# Designing a minibinder against molybdopterin molybdotransferase

The target is a bacterial molybdopterin molybdotransferase, a protein of molybdenum cofactor biosynthesis.

Target sequence, possibly a single domain: MKHALIPILGLAAPSGTGKTTLLTQLIPQLKQHDIRVGLIKHSHHNFQIDKPGKDSFRLREAGATPVMLVSSHRRAIITEFATPEEPSLNEQLKYFDQSSLDLILVEGFKSETFPKIELHRPSLELAQLYPDDSSIIAIATDHEISIKREIITLDLNNIPQIADFILRTFLKKHD

Starting minibinder, 64 residues: SFEIVFDLSKDDLDIAELVKDYFGDNEDVTVTIEKDGDNIKLKIRFSDNYPGKYISITLFLVIR

The site centres on two target strands, around V37–N46 and R74–F81. The binder's fourth strand pairs with both through backbone hydrogen bonds, while its helix covers target L69, A76 and I78. All structures and binding outcomes here are computed predictions, not measurements.

Each variant makes swaps in the parent, the best binder so far, and these are carried forward only if it becomes the new parent. Residues belong to the binder unless marked as the target's.

## 1. I15V and L59A

Helix residue I15 rests against target L69, R74, R75 and A76, and L59, in the fourth strand, also meets target A76. The predicted effect is negative. V15 no longer reaches target L69 or R75, and A59 keeps only its backbone pairing. The shorter side chains probably leave this patch underfilled.

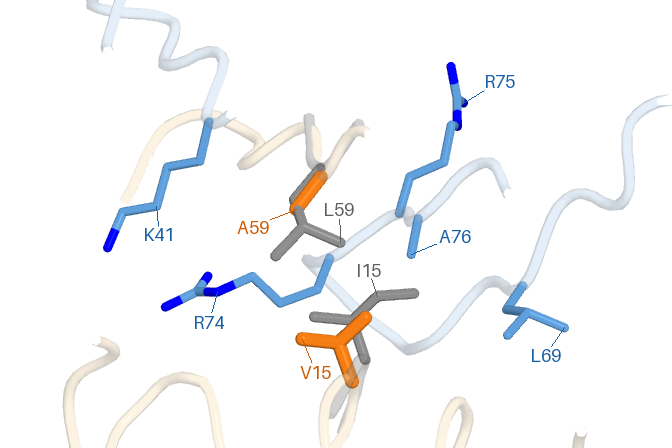
I15V and L59A near target L69, R74 and A76, with old side chains gray, new ones orange and target residues blue. Here and below, any dashes link polar atoms that lie close in one sampled model; the description keeps to bonds found in a majority of the models.

## 2. S56W and T58H

In the fourth strand, S56 pairs with target T79, and T58 hydrogen-bonds to target H42 and Q92. The calculation strongly disfavors this variant and yields no reliable complex. Bulky rings may not fit where the strands meet.

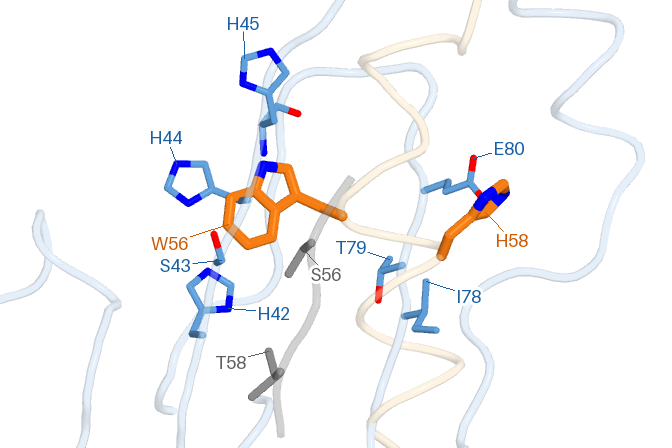
S56W and T58H overlaid on the parent's pose, near target H42, H44 and T79.

## 3. N49A and I63F

Loop residue N49 grazes target K51, while I63, ending the fourth strand, contacts target I27 and V37. The modelled interaction gets stronger, and this variant becomes the parent. A49 remains peripheral, while F63 keeps its backbone pairing and lies against target I27 and L39. The ring plausibly fills this hydrophobic patch better, though neither swap is tested alone.

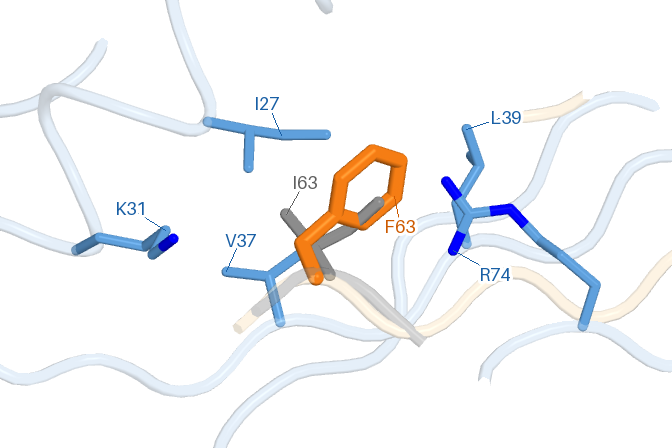
I63F beside target I27, V37 and L39.

## 4. I4S and D12K

I4, in the first strand, brushes target S43, and helix residue D12 forms a salt bridge with target R74. The swaps are predicted to be severely damaging, and no dependable binding geometry emerges. Lysine would put a positive charge beside the arginine, and serine might weaken the binder's own fold.

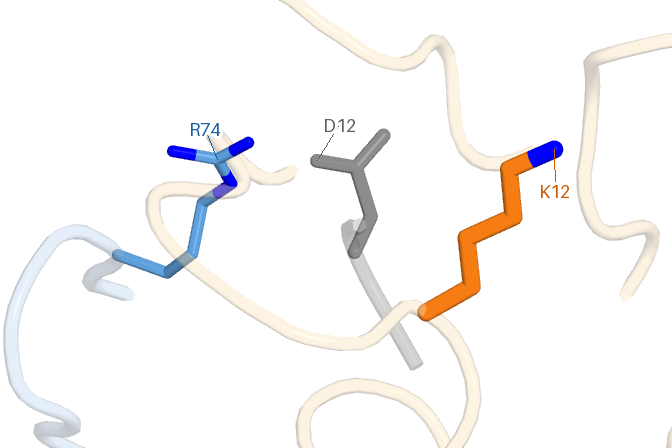
D12K superimposed on the parent's pose, beside target R74.

## 5. I55Y and F60I

Within the fourth strand, I55 touches target F47 and E80, and F60 sits among target I40, R75, I77, Q92, Y95 and F96. The modelled interaction gets much weaker. Y55 hydrogen-bonds to target E80 but leaves target F47, and I60 loses target I40 and Q92. The new polar contact apparently cannot repay the lost packing.

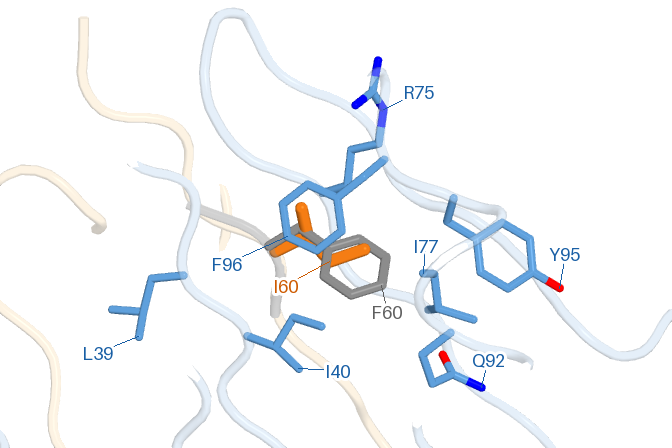
F60I among target I40, I77, Q92, Y95 and F96.

## 6. P51E and I55V

Loop residue P51 lightly contacts target F57 and R58, and I55 leans on target F47 and E80. The predicted effect is strongly negative. E51 forms a salt bridge with target K54 but approaches the like charge of target D50, while V55 retains only its backbone bond. Repulsion and lost packing may both contribute.

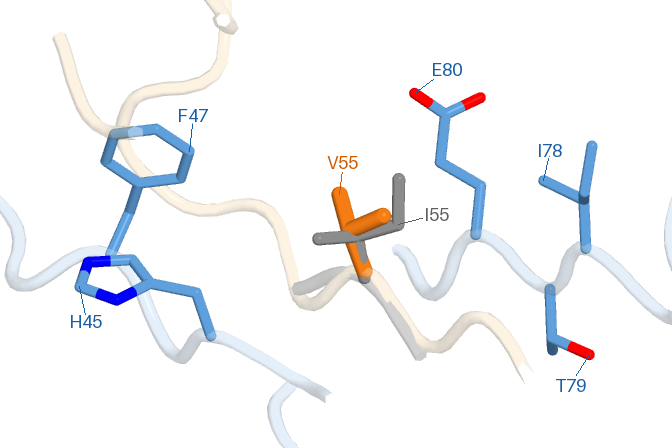
I55V near target H45, F47 and E80.

## 7. Y54S and R64N

Y54 opens the fourth strand, touching target H44, H45, N46, F81, P84 and E86. Terminal R64 hydrogen-bonds to target K31 and H73. The calculation favors the pair, making this the new parent. S54 hydrogen-bonds to the backbone of target T83 and E85, while N64 keeps just the backbone bond to target K31. A small hydroxyl may suit the target loop, although the swaps' contributions cannot be separated.

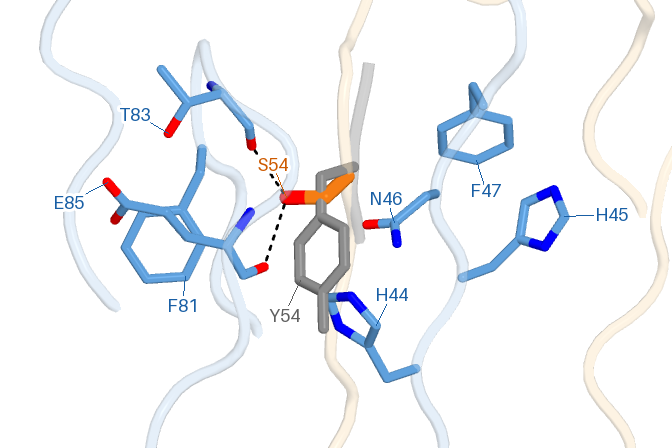
Y54S beside target N46, F81, T83 and E85.

## 8. I15S and V62S

I15 covers the patch around target L69 and A76. In the fourth strand, V62 touches target F96 and pairs with target H73. This variant is predicted to be highly damaging. Both serines are left contacting only target R74, and D14 loses target S71. Small polar groups are probably poor cover for these nonpolar surfaces.

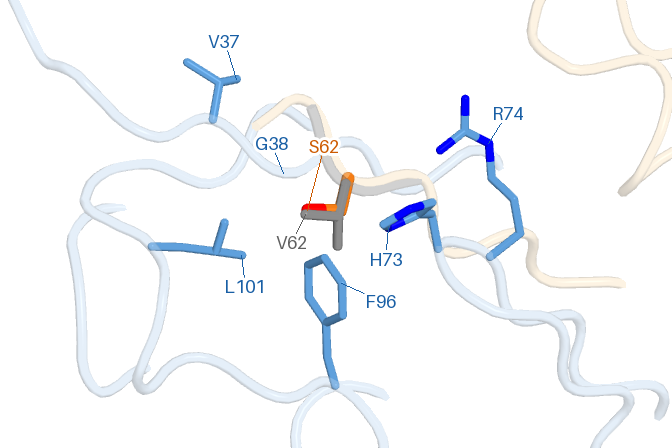
V62S near target H73, R74 and F96.

## 9. E27F and I55A

Loop residue E27 has no lasting target contact, whereas I55 lies against target F47, I78 and E80. The pair is heavily disfavored by the calculation, and the binder's placement becomes uncertain. Trimming I55 to a methyl group is a likely cause, though the new loop phenylalanine could also matter.

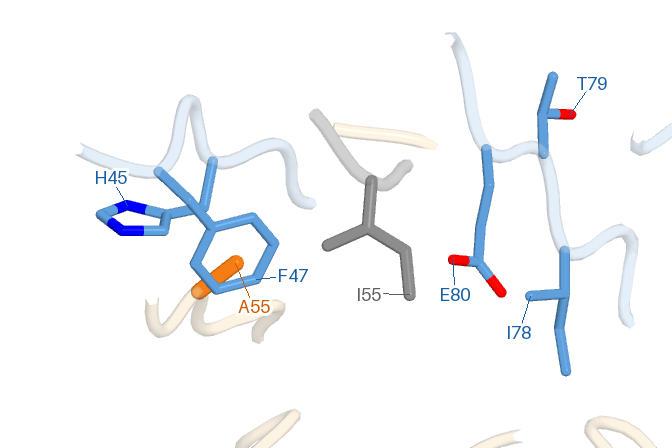
I55A overlaid on the parent's pose, near target F47, I78 and E80.

## 10. Y22R and N26K

Helix residue Y22 covers target V67, L69 and I78, while loop residue N26 skims target R60. The predicted effect is sharply negative, with no convincing docked arrangement. Arginine would bring charge onto a hydrophobic patch, and lysine may be repelled by target R60.

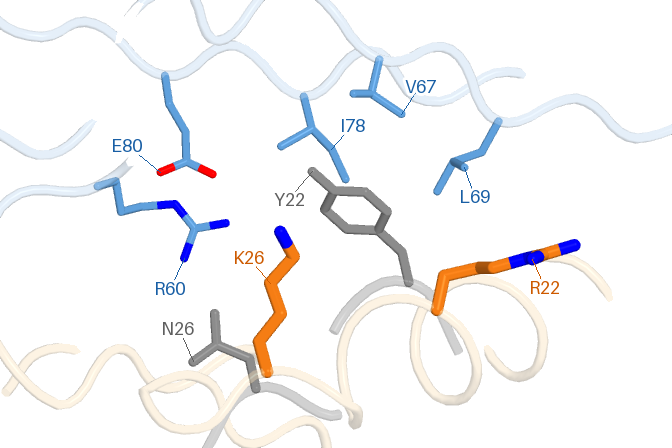
Y22R and N26K placed on the parent's pose, near target R60, V67, L69 and I78.

## 11. S54D and S56D

S54 bonds to the backbone of target T83 and E85, while S56 hydrogen-bonds to target H44 and touches target P87. The modelled interaction weakens. D54 trades its bonds to that loop for one to the backbone of target F47. D56 adds hydrogen bonds to target H42 and Q92 but sits near target E86. Charge repulsion and the cost of stripping water from carboxylates may outweigh the gains.

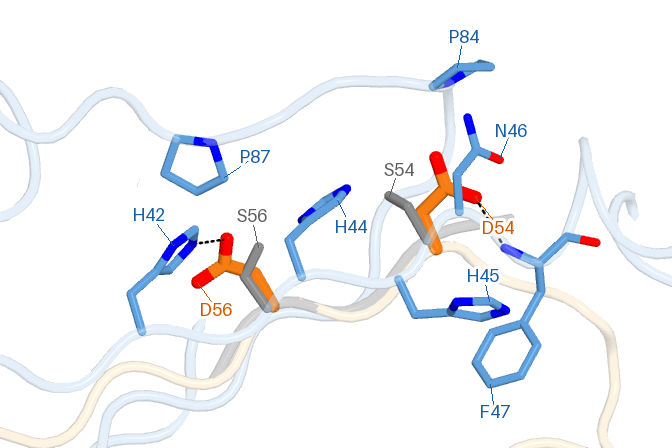
S54D and S56D among target H42, H44, N46, F47 and P87.

## 12. Y50H and I55M

Loop residue Y50 touches target F47 and R60 and hydrogen-bonds to target E80, and I55 also meets target F47 and E80. The calculation strongly disfavors the variant, leaving no trustworthy structure to inspect. A more polar ring and a more flexible chain could together loosen the packing around target F47.

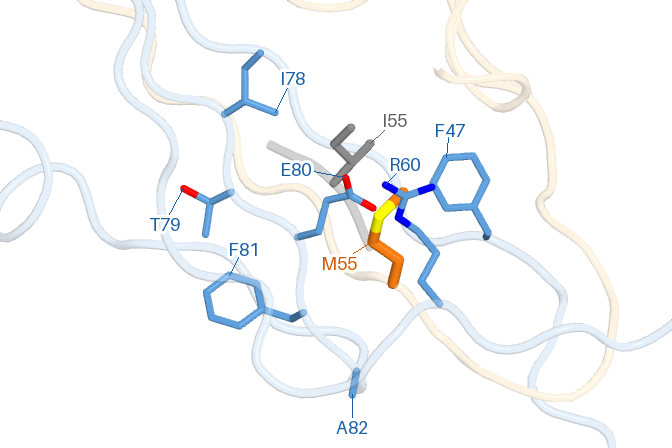
I55M superimposed on the parent's pose, near target F47, I78 and E80.

## 13. K53N and L61D

Loop residue K53 makes a backbone bond with target F47 and touches target I49, A82 and T83. L61, in the fourth strand, rests on target L39, K41 and R74. The swaps are predicted to be damaging. N53 touches only target P84, and D61 gains a salt bridge to target R74 but stops packing against target L39 and K41. The ion pair seems insufficient to offset these losses.

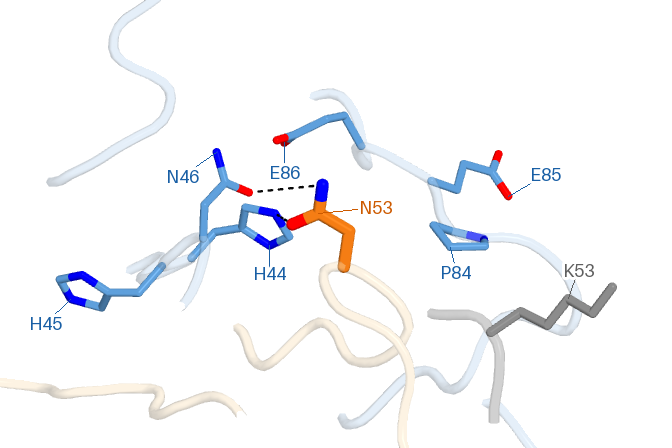
K53N near target N46, P84 and E85, with the parent overlaid on the variant's pose.

## 14. P51V and K53R

In the current parent, P51 touches target R58, and K53 lies against target I49, A82 and T83. The predicted effect is positive, and both swaps pass into the new parent. V51 only grazes target F47. R53 keeps the backbone bond to that residue, contacts target A62 and A82, and forms a salt bridge with target E80. This bridge may outweigh the nearby positive charge of target R60, though V51 could also help by reshaping the loop.

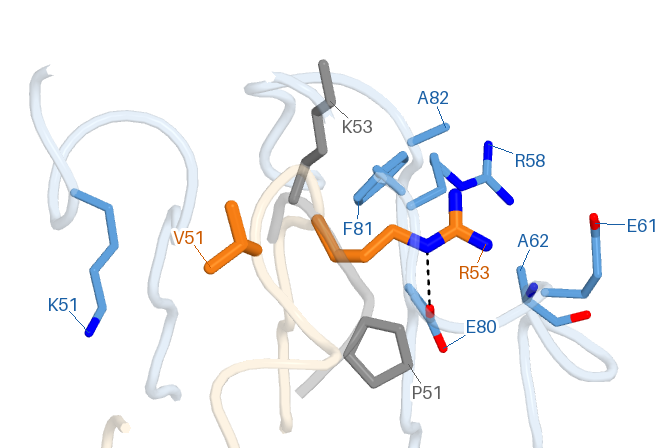
P51V and K53R near target R58, A62, E80 and A82.

## 15. S54K and L61F

S54 now hydrogen-bonds to target N46 and the backbone of target T83, while L61 contacts target L39, K41 and R74. The modelled interaction becomes far weaker. K54 loses the serine's side-chain hydrogen bonds, a plausible cost. F61 keeps the same partners as leucine, so the contacts do not reveal whether its bulk matters.

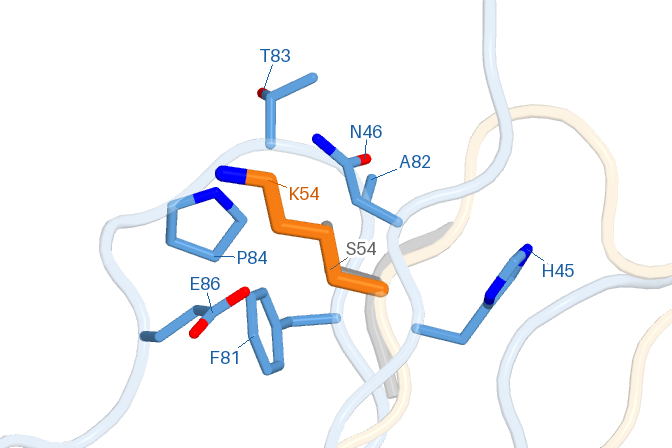
S54K beside target N46, F81 and T83.

## 16. L8S and V62A

L8, in the first strand, leans on target K41, and V62 meets target F96. The calculation predicts severe damage and cannot place the binder reliably. Both swaps remove nonpolar bulk, which may support the strand pairing or the binder's fold.

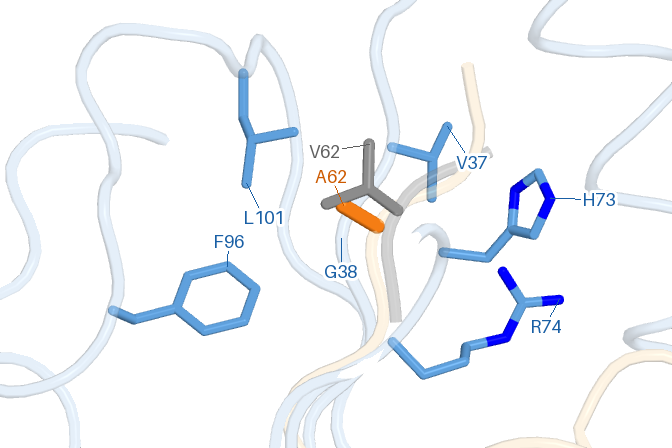
V62A overlaid on the parent's pose, near target H73, R74 and F96.

## 17. D48E and L61E

Loop residue D48 makes no persistent target contact, while L61 lies on target L39, K41 and R74. The variant is disfavored by the calculation. E48 stays unengaged, and E61 forms a salt bridge with target R74 while giving up packing against target L39 and K41. The resemblance to L61D suggests that this position prefers nonpolar contact to an ion pair.

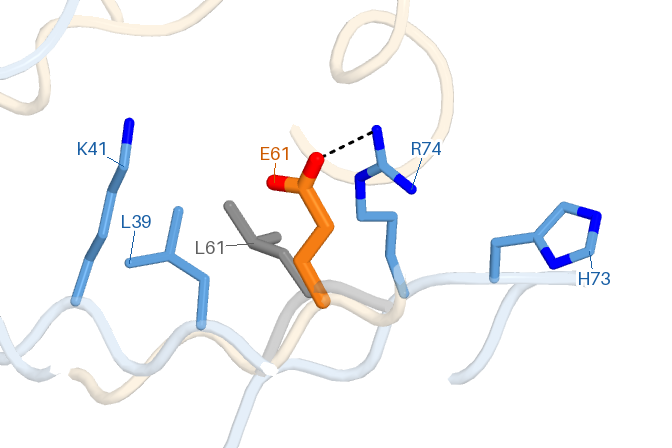
L61E among target L39, K41 and R74.

## The resulting design

The best design is variant 14, carrying N49A, P51V, K53R, Y54S, I63F and R64N. The calculation favors it far above the starting binder, and its interface is predicted with confidence.

Final sequence: SFEIVFDLSKDDLDIAELVKDYFGDNEDVTVTIEKDGDNIKLKIRFSDAYVGRSISITLFLVFN

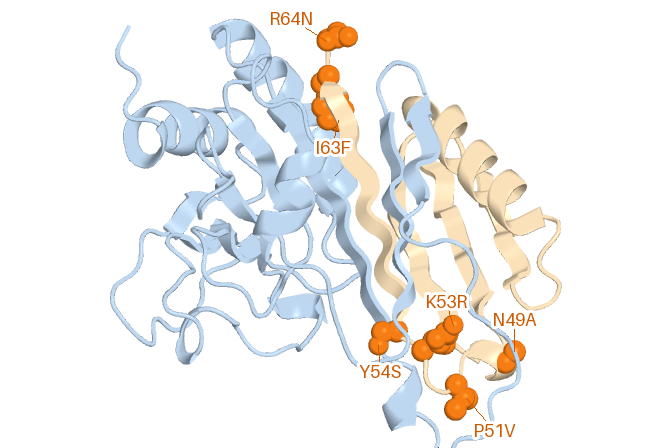
The whole final complex, with the target pale blue, the binder pale orange and side chains that differ from the start as orange spheres.

## What this target wants from a binder

The predictions favor a binder strand, positions 54–63, that pairs with both target strands and matches its side chains to their surroundings. Because the swaps come in pairs, preferences at single positions remain inferences.

Small, neutral hydroxyl residues suit positions 54, 56 and 58, which face polar target groups. Hydrophobic residues suit the other tested strand positions: I55 against target F47, F60 among target I40, I77 and F96, L61 on target L39, V62 on target F96, and F63 by target I27. From the helix, I15 and Y22 cover the nonpolar patch around target L69, while Y50 helps enclose target F47. The favored design also pairs D12 with target R74 and R53 with target E80.

The predictions argue against shrinking the hydrophobic anchors or making them polar, replacing I55 even with similar residues, putting bulk or charge at positions 54 and 56, and reversing the charge at position 12. In these models, a new salt bridge is not worth having at the expense of existing packing.